Recognition of an eL8 family protein by a minibinder

The target is the ribosomal protein eL8/eL30/eS12/Gadd45 domain-containing protein from a Clostridiales bacterium.

Target sequence: MSEKVSGLLGLAFKAGHLVPGLEMGLKLIREGKAALAVLDQNAGANTQKKVKDACNHYQVQVMLLDAGILGLACGRPGMAAGAIRPGGFAEALRKLATHPKQ

Starting binder sequence: MSVENLSIEEFVEIALEAYKEYSEENPGSSSGGDPPAKKFADVFDKFLEYKKENPGFDALKFIEYLEKEIEEGKLDIPKELIEILKKIIKKKQ

Folding the sequences together gives this model.
Amino acid sequence: MSEKVSGLLGLAFKAGHLVPGLEMGLKLIREGKAALAVLDQNAGANTQKKVKDACNHYQVQVMLLDAGILGLACGRPGMAAGAIRPGGFAEALRKLATHPKQ
Amino acid sequence: MSVENLSIEEFVEIALEAYKEYSEENPGSSSGGDPPAKKFADVFDKFLEYKKENPGFDALKFIEYLEKEIEEGKLDIPKELIEILKKIIKKKQ
Repeated sequence: MSEKVSGLLGLAFKAGHLVPGLEMGLKLIREGKAALAVLDQNAGANTQKKVKDACNHYQVQVMLLDAGILGLACGRPGMAAGAIRPGGFAEALRKLATHPKQ
Repeated sequence: MSVENLSIEEFVEIALEAYKEYSEENPGSSSGGDPPAKKFADVFDKFLEYKKENPGFDALKFIEYLEKEIEEGKLDIPKELIEILKKIIKKKQ
């Protein structure tokens, strides 16, 4: 599951559908251009609060990622947050996130 | 080909493998963004739409649908990428 999520995030990044970075991610959310926010579980408390508050206000789902998954997908170790544009990548990521490892 | 309900997880695996193979064969096509990756945004849109409307479909019927959309000018996907998708689907059968 995590390997497919990482790969799909990488493809979304290359396609321009994953916008990495806290400030650019928040901009996308505030402009109504994000379907999904992504957040590294090891992100600092301030970063997590900013993303979650914006997502709550603008009604955007937050997807919490295992440590390092976002950074691996973007080729930028330590990347803490980002946002994903509406479309098939966001919907596929949502469906992958709802399939528990059983 | 057999009738098989293609899951989103299986399609993601197929798409990632196809993207890797296509990108290795077309390295110069990635400049200025990543045009092959952008075309996969459209493919994922079509997959989710088709799956919702056609429960129990097989993967090759989905590919046939894509080819029809390309012929009608509704989808701009290189034929090489479609052939790679077909190859991967047949290998997994």

Nothing here is measured in a laboratory: the structures are computed, and each outcome is judged from the modelled interface.

For binding to the target, Leu48Phe is predicted to be beneficial. In the binder's second helix, Leu48 lies against target Gly88, Glu91 and Lys95. Phenylalanine keeps Gly88 and Glu91 and exchanges Lys95 for Ala92, while binder Val12 gains contact with target Lys4. A flat ring plausibly suits the shallow helical surface left by glycine and alanine. This variant becomes the baseline.

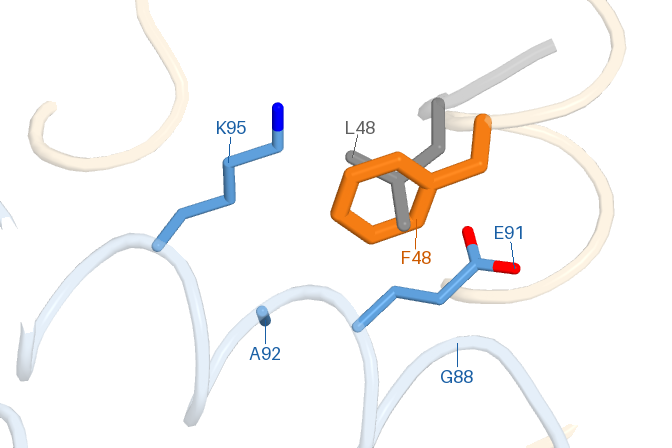
Leu48Phe, with the old side chain in gray, the new one in orange, and target Gly88, Glu91, Ala92 and Lys95 in blue. Each close-up shows one of several predicted models, with close polar atoms joined by dashes; the text counts only contacts that most of the models share.

After Val3Asn, the binder is expected to match the baseline in affinity. The position lies in a loop near the binder's amino terminus, where neither the nonpolar valine nor the polar asparagine makes lasting contact with the target. The change is not kept.

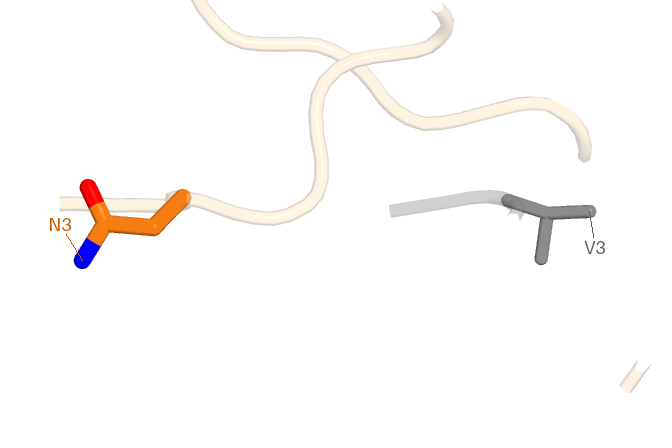
Val3Asn, with the old binder laid onto the new pose and no target residue near enough to draw.

Predicted affinity following Asp34Leu and Asp45Val turns out much lower. At binder loop position 34, leucine still touches target Lys14, but the hydrogen bond between their backbones disappears. In the second helix, Asp45 hydrogen-bonds to the backbone of target Gly88, whereas valine has no polar side-chain group and only grazes Gly87 and Gly88. Binder Phe48 also loses touch with Gly88. Either lost bond could matter, and the baseline stands.

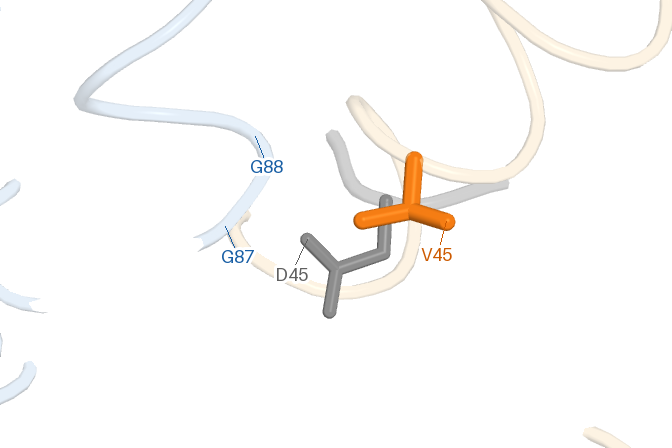
Asp45Val beside target Gly87 and Gly88.

With Ile8His, the modelled binder grips the target less well. Ile8, in the first helix, rests against target Ala92 and Lys95, and histidine retains only Lys95. Its more polar ring seems a poor substitute for a branched hydrocarbon beside the alanine methyl group. Ile8 stays.

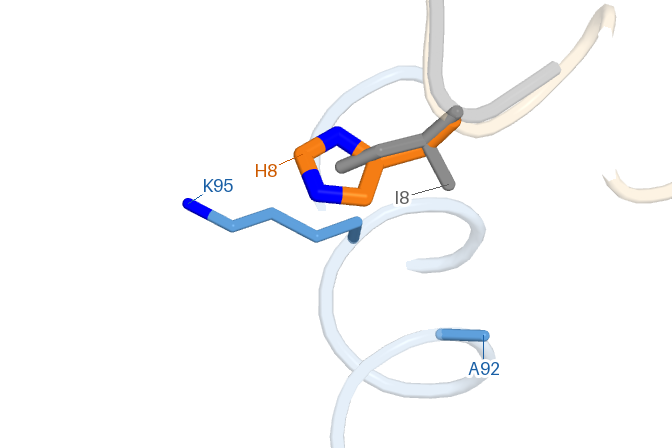
Ile8His beside target Ala92 and Lys95.

Predicted affinity for the Asp34Arg variant stays about the same, and the change is not adopted. Arginine gives up both the packing and the backbone hydrogen bond with target Lys14. This loop contact therefore appears dispensable, which makes Asp45Val the likelier cause of the earlier large loss, although a penalty specific to Leu34 remains possible.

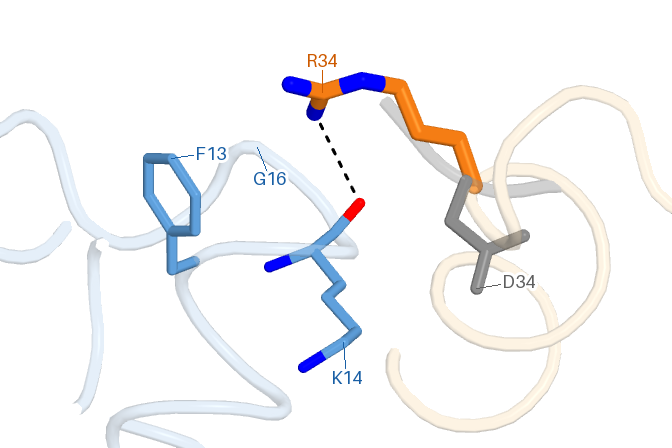
Asp34Arg with target Phe13, Lys14 and Gly16.

For predicted binding, Glu9Met together with Phe48Trp is strongly detrimental. Met9, in the first helix, keeps the glutamate's contacts with target Lys4 and Leu96 and adds Met1. Trp48 keeps the phenylalanine's partners, reaches target Lys95 and hydrogen-bonds to the backbone of Gly88. These richer contacts do not explain the loss, and neither change can be singled out. Both are discarded.

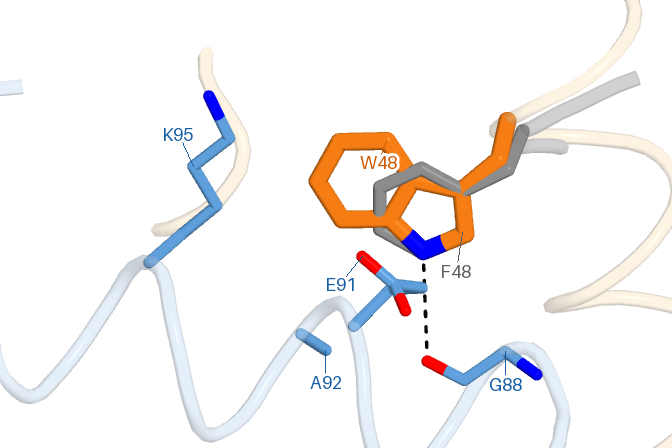
Phe48Trp with target Gly88, Glu91, Ala92 and Lys95.

After Glu9Gln, computed affinity is on a par with the baseline. Where glutamate sits against target Lys4 and Leu96, glutamine only brushes these residues, along with Lys95 and His99. Neither a negative charge nor close packing seems essential at this binder position. Glu9 is retained.

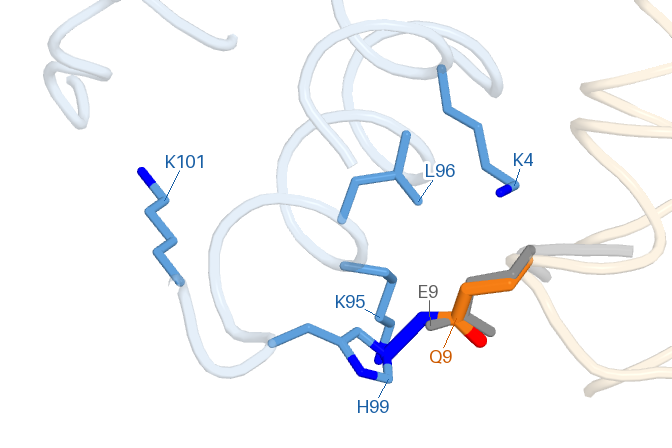
Glu9Gln with target Lys4, Lys95, Leu96, His99 and Lys101.

Modelled affinity following Ala41Val is essentially unchanged. Both side chains reach from the binder's second helix to target His17 and Phe89, and in the variant binder Phe44 also meets target Leu11. The site apparently has room for a slightly larger nonpolar group without rewarding it, and Ala41 remains.

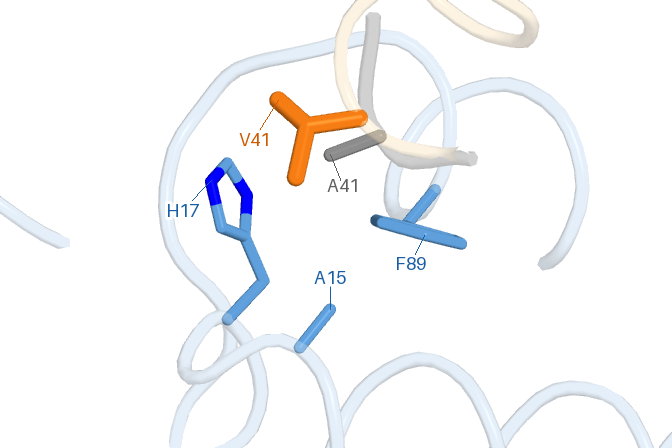
Ala41Val with target Ala15, His17 and Phe89.

With Glu13Gln and Phe44Leu, the binder is predicted to hold the target more weakly. Position 13, in the first helix, only skims target Lys4 in either form. Phe44, in the second, spans target Leu8, Gly88, Phe89 and Ala92, but leucine no longer reaches Leu8 or Ala92. Binder Ala41 also parts from target His17. Losing an aromatic bridge between target helices is the likelier cause, though it is not isolated. Neither change is kept.

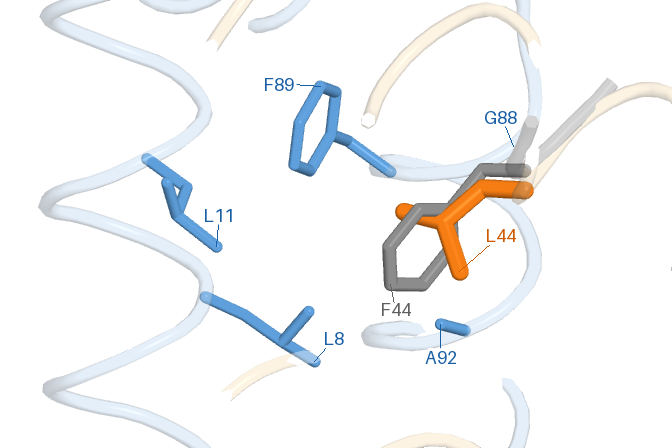
Phe44Leu among target Leu8, Leu11, Gly88, Phe89 and Ala92.

Predicted affinity for the variant with Phe44Leu and Asp45Leu goes down sharply. The binder shifts on the target: Leu44 now meets target Leu11 and Phe89, and Leu45 leans on Phe89 in place of the hydrogen bond to Gly88. Target Lys14 loses its contact with binder Tyr19 and its backbone bond to binder Asp34. This suggests that Phe44 and Asp45 together help set the binder's position, and both stay.

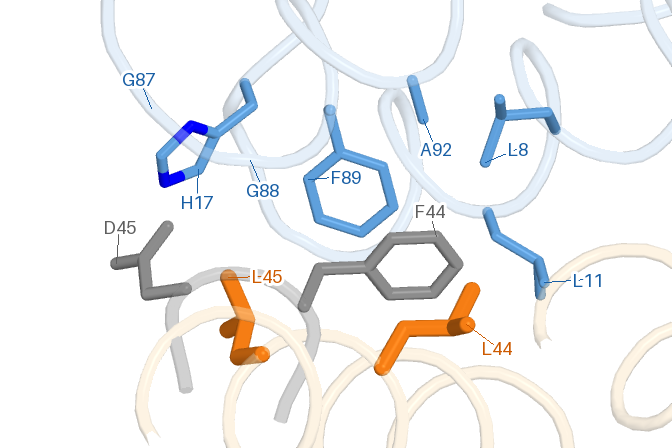
Phe44Leu and Asp45Leu with target Leu8, Leu11, His17, Gly87, Gly88, Phe89 and Ala92.

For binding, the combination of Val3Asn and Ser23Val is computed to be beneficial. Neither loop position 3 nor position 23 in the first helix steadily touches the target, before or after, so the contacts offer no explanation. Since Val3Asn alone is neutral, the gain probably comes from Ser23Val or from the pairing, perhaps through packing within the binder. Both changes join Leu48Phe in the new baseline, which lacks the contact of binder Val12 with target Lys4 and the backbone bond of binder Asp34 with target Lys14.

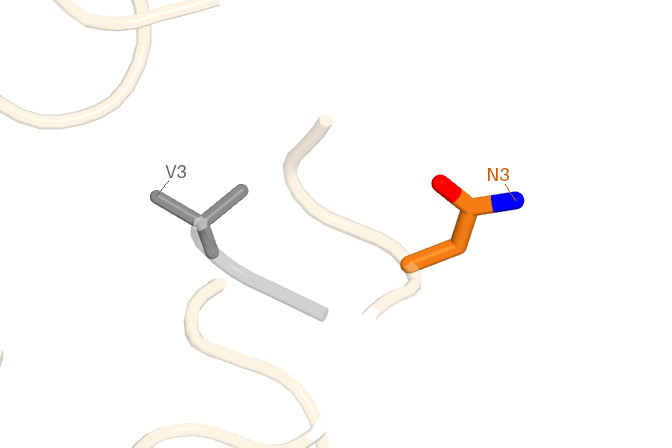
Val3Asn, with the old binder superimposed on the new pose and no target residue within drawing range.

After Leu16Phe and Ala37Val, the binder shows a large predicted loss in affinity. In the baseline, Leu16 of the first helix fits against target Gly7 and Leu11, and Ala37 of the second against target Lys14 and Ala15. The variant cannot be placed reliably on the target, so its contacts are unknown. Crowding by the larger side chains is one possibility. The pair is dropped.

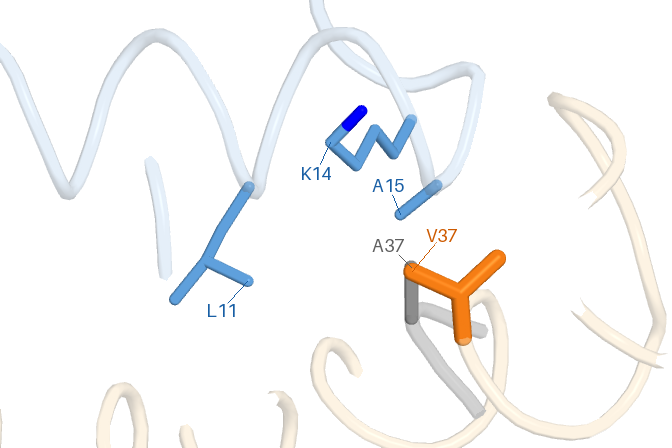
Ala37Val with target Leu11, Lys14 and Ala15.

Computed affinity following Asp34Arg, now made on the new baseline, comes out about the same. The binder loop again lets go of target Lys14, and binder Ala41 loses target His17. Perhaps in compensation, binder Leu16 reaches target Lys4 and binder Lys38 hydrogen-bonds to the backbone of target Ala15. Asp34 is retained.

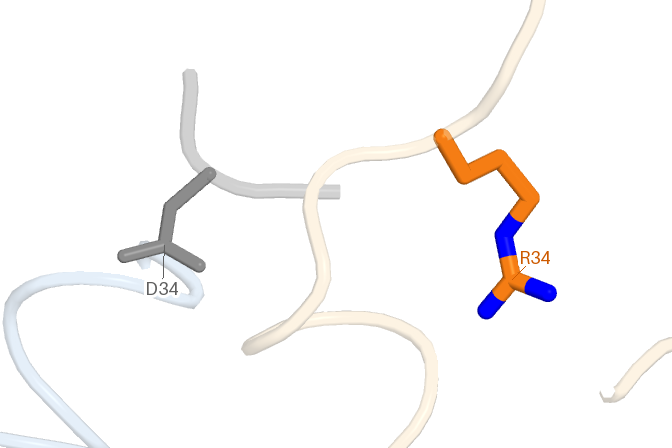
Asp34Arg, with the old binder overlaid on the new pose and no target residue close enough to show.

With Ala37Val and Ala41Leu, the binder is expected to grip the target less firmly. Val37 adds target Leu11 and Phe89 to the alanine's partners, and Leu41 still meets target His17 and Phe89. Elsewhere, binder Val12 and Leu16 gain target Lys4, but binder Ile8 loses target Ala92 and binder Phe40 loses target Leu11. Extra bulk on the second helix may disturb the fit of other side chains. The alanines stay.

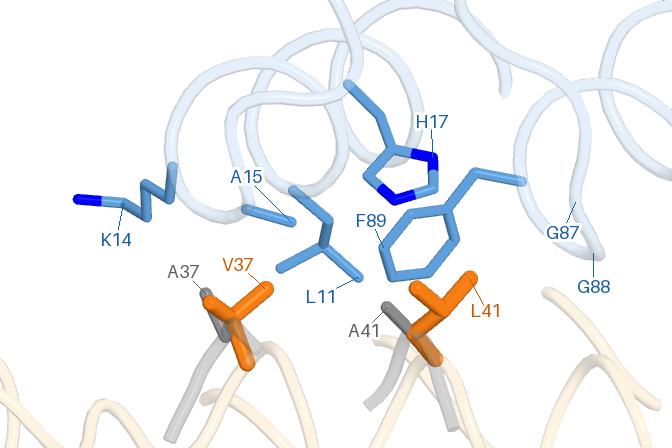
Ala37Val and Ala41Leu with target Leu11, Lys14, Ala15, His17, Gly87, Gly88 and Phe89.

Predicted affinity for the variant with Glu4Gly and Ile8Leu holds roughly level. Binder loop position 4 has no stable partner on the target either way. Leu8 preserves the contacts with target Ala92 and Lys95 and adds Leu96. Set beside the histidine result, this suggests that position 8 favors aliphatic character more than an exact shape. The baseline is unchanged.

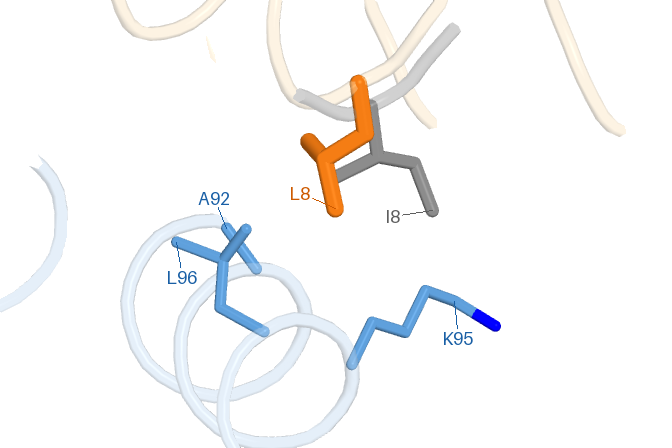
Ile8Leu with target Ala92, Lys95 and Leu96.

For modelled binding, Glu4Gly with Asp34Arg is neutral. Gly4 forms no lasting target contact, and Arg34 leaves target Lys14, with the same gains and losses elsewhere as for Asp34Arg alone on this baseline. Both loop positions appear tolerant, and neither change is carried forward.

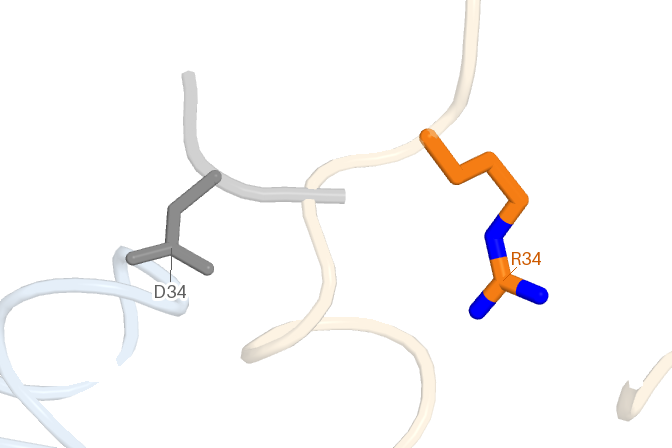
Asp34Arg, with the old binder aligned to the new pose and no target residue near enough to appear.

After Leu16Phe and Ala41Glu, predicted affinity falls far below the baseline. Phe16 touches target Gly7 and Leu11 as leucine does, while Glu41 keeps target His17 and Phe89 and gains a hydrogen bond to His17. Binder Phe40 loses target Leu11. Partly burying a carboxylate may cost more than the new bond returns. Leu16Phe is also suspect, having now appeared in two large losses, but it is never tested alone. Both changes are rejected.

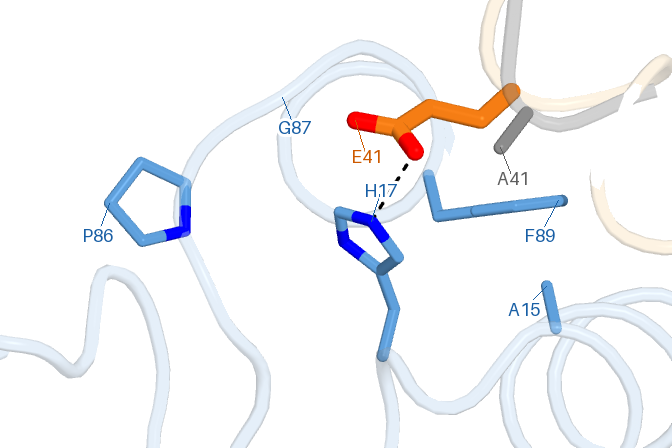
Ala41Glu with target Ala15, His17, Pro86, Gly87 and Phe89.

Computed affinity following Val23Ser and Phe48Leu, which restore two starting residues, turns out much lower. Position 23 still has no regular target contact, and Leu48 keeps target Gly88 and Glu91 but loses Ala92. The result agrees with the earlier gains at these positions, without showing how much each contributes. Val23 and Phe48 stay.

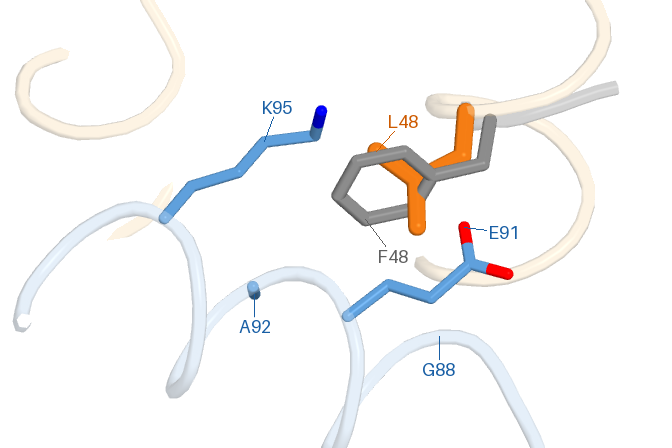
Phe48Leu with target Gly88, Glu91, Ala92 and Lys95.

The best design overall carries Val3Asn, Ser23Val and Leu48Phe. It is predicted to bind far better than the starting design, and its interface is modelled with confidence.

Final binder sequence: MSNENLSIEEFVEIALEAYKEYVEENPGSSSGGDPPAKKFADVFDKFFEYKKENPGFDALKFIEYLEKEIEEGKLDIPKELIEILKKIIKKKQ

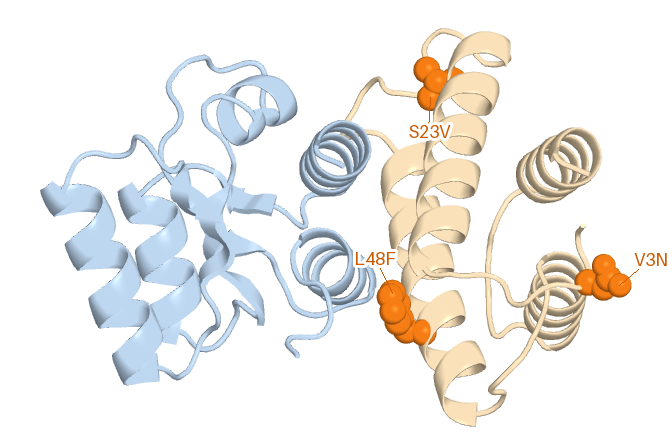
The whole final complex, with the target in pale blue, the binder in pale orange and the side chains that differ from the start as orange spheres.

The predictions favor a binder that presents a largely nonpolar face on two helices. On the second helix, they favor phenylalanine at 44, bridging target Leu8 and the surface around Phe89, and at 48, covering target Gly88, Glu91 and Ala92. Between them, binder Asp45 supplies a hydrogen bond to the target backbone. Small side chains suit binder positions 37 and 41, with valine tolerated at 41. On the first helix, an aliphatic residue suits position 8, and leucine is the safer choice at 16. Binder Val12, Tyr19 and Phe40 meet the target's leucines but are never varied. Val23 appears useful away from the interface, while binder positions 3, 4 and 34 allow some freedom.

The predictions argue against histidine at binder position 8. On the weaker evidence of paired changes, they also disfavor leucine at 44, nonpolar replacements for Asp45, phenylalanine at 16, glutamate at 41, enlarging 37 and 41 together, and combining Met9 with Trp48. Added contacts alone do not improve predicted binding to this target, which seems to favor side chains sized to its surface.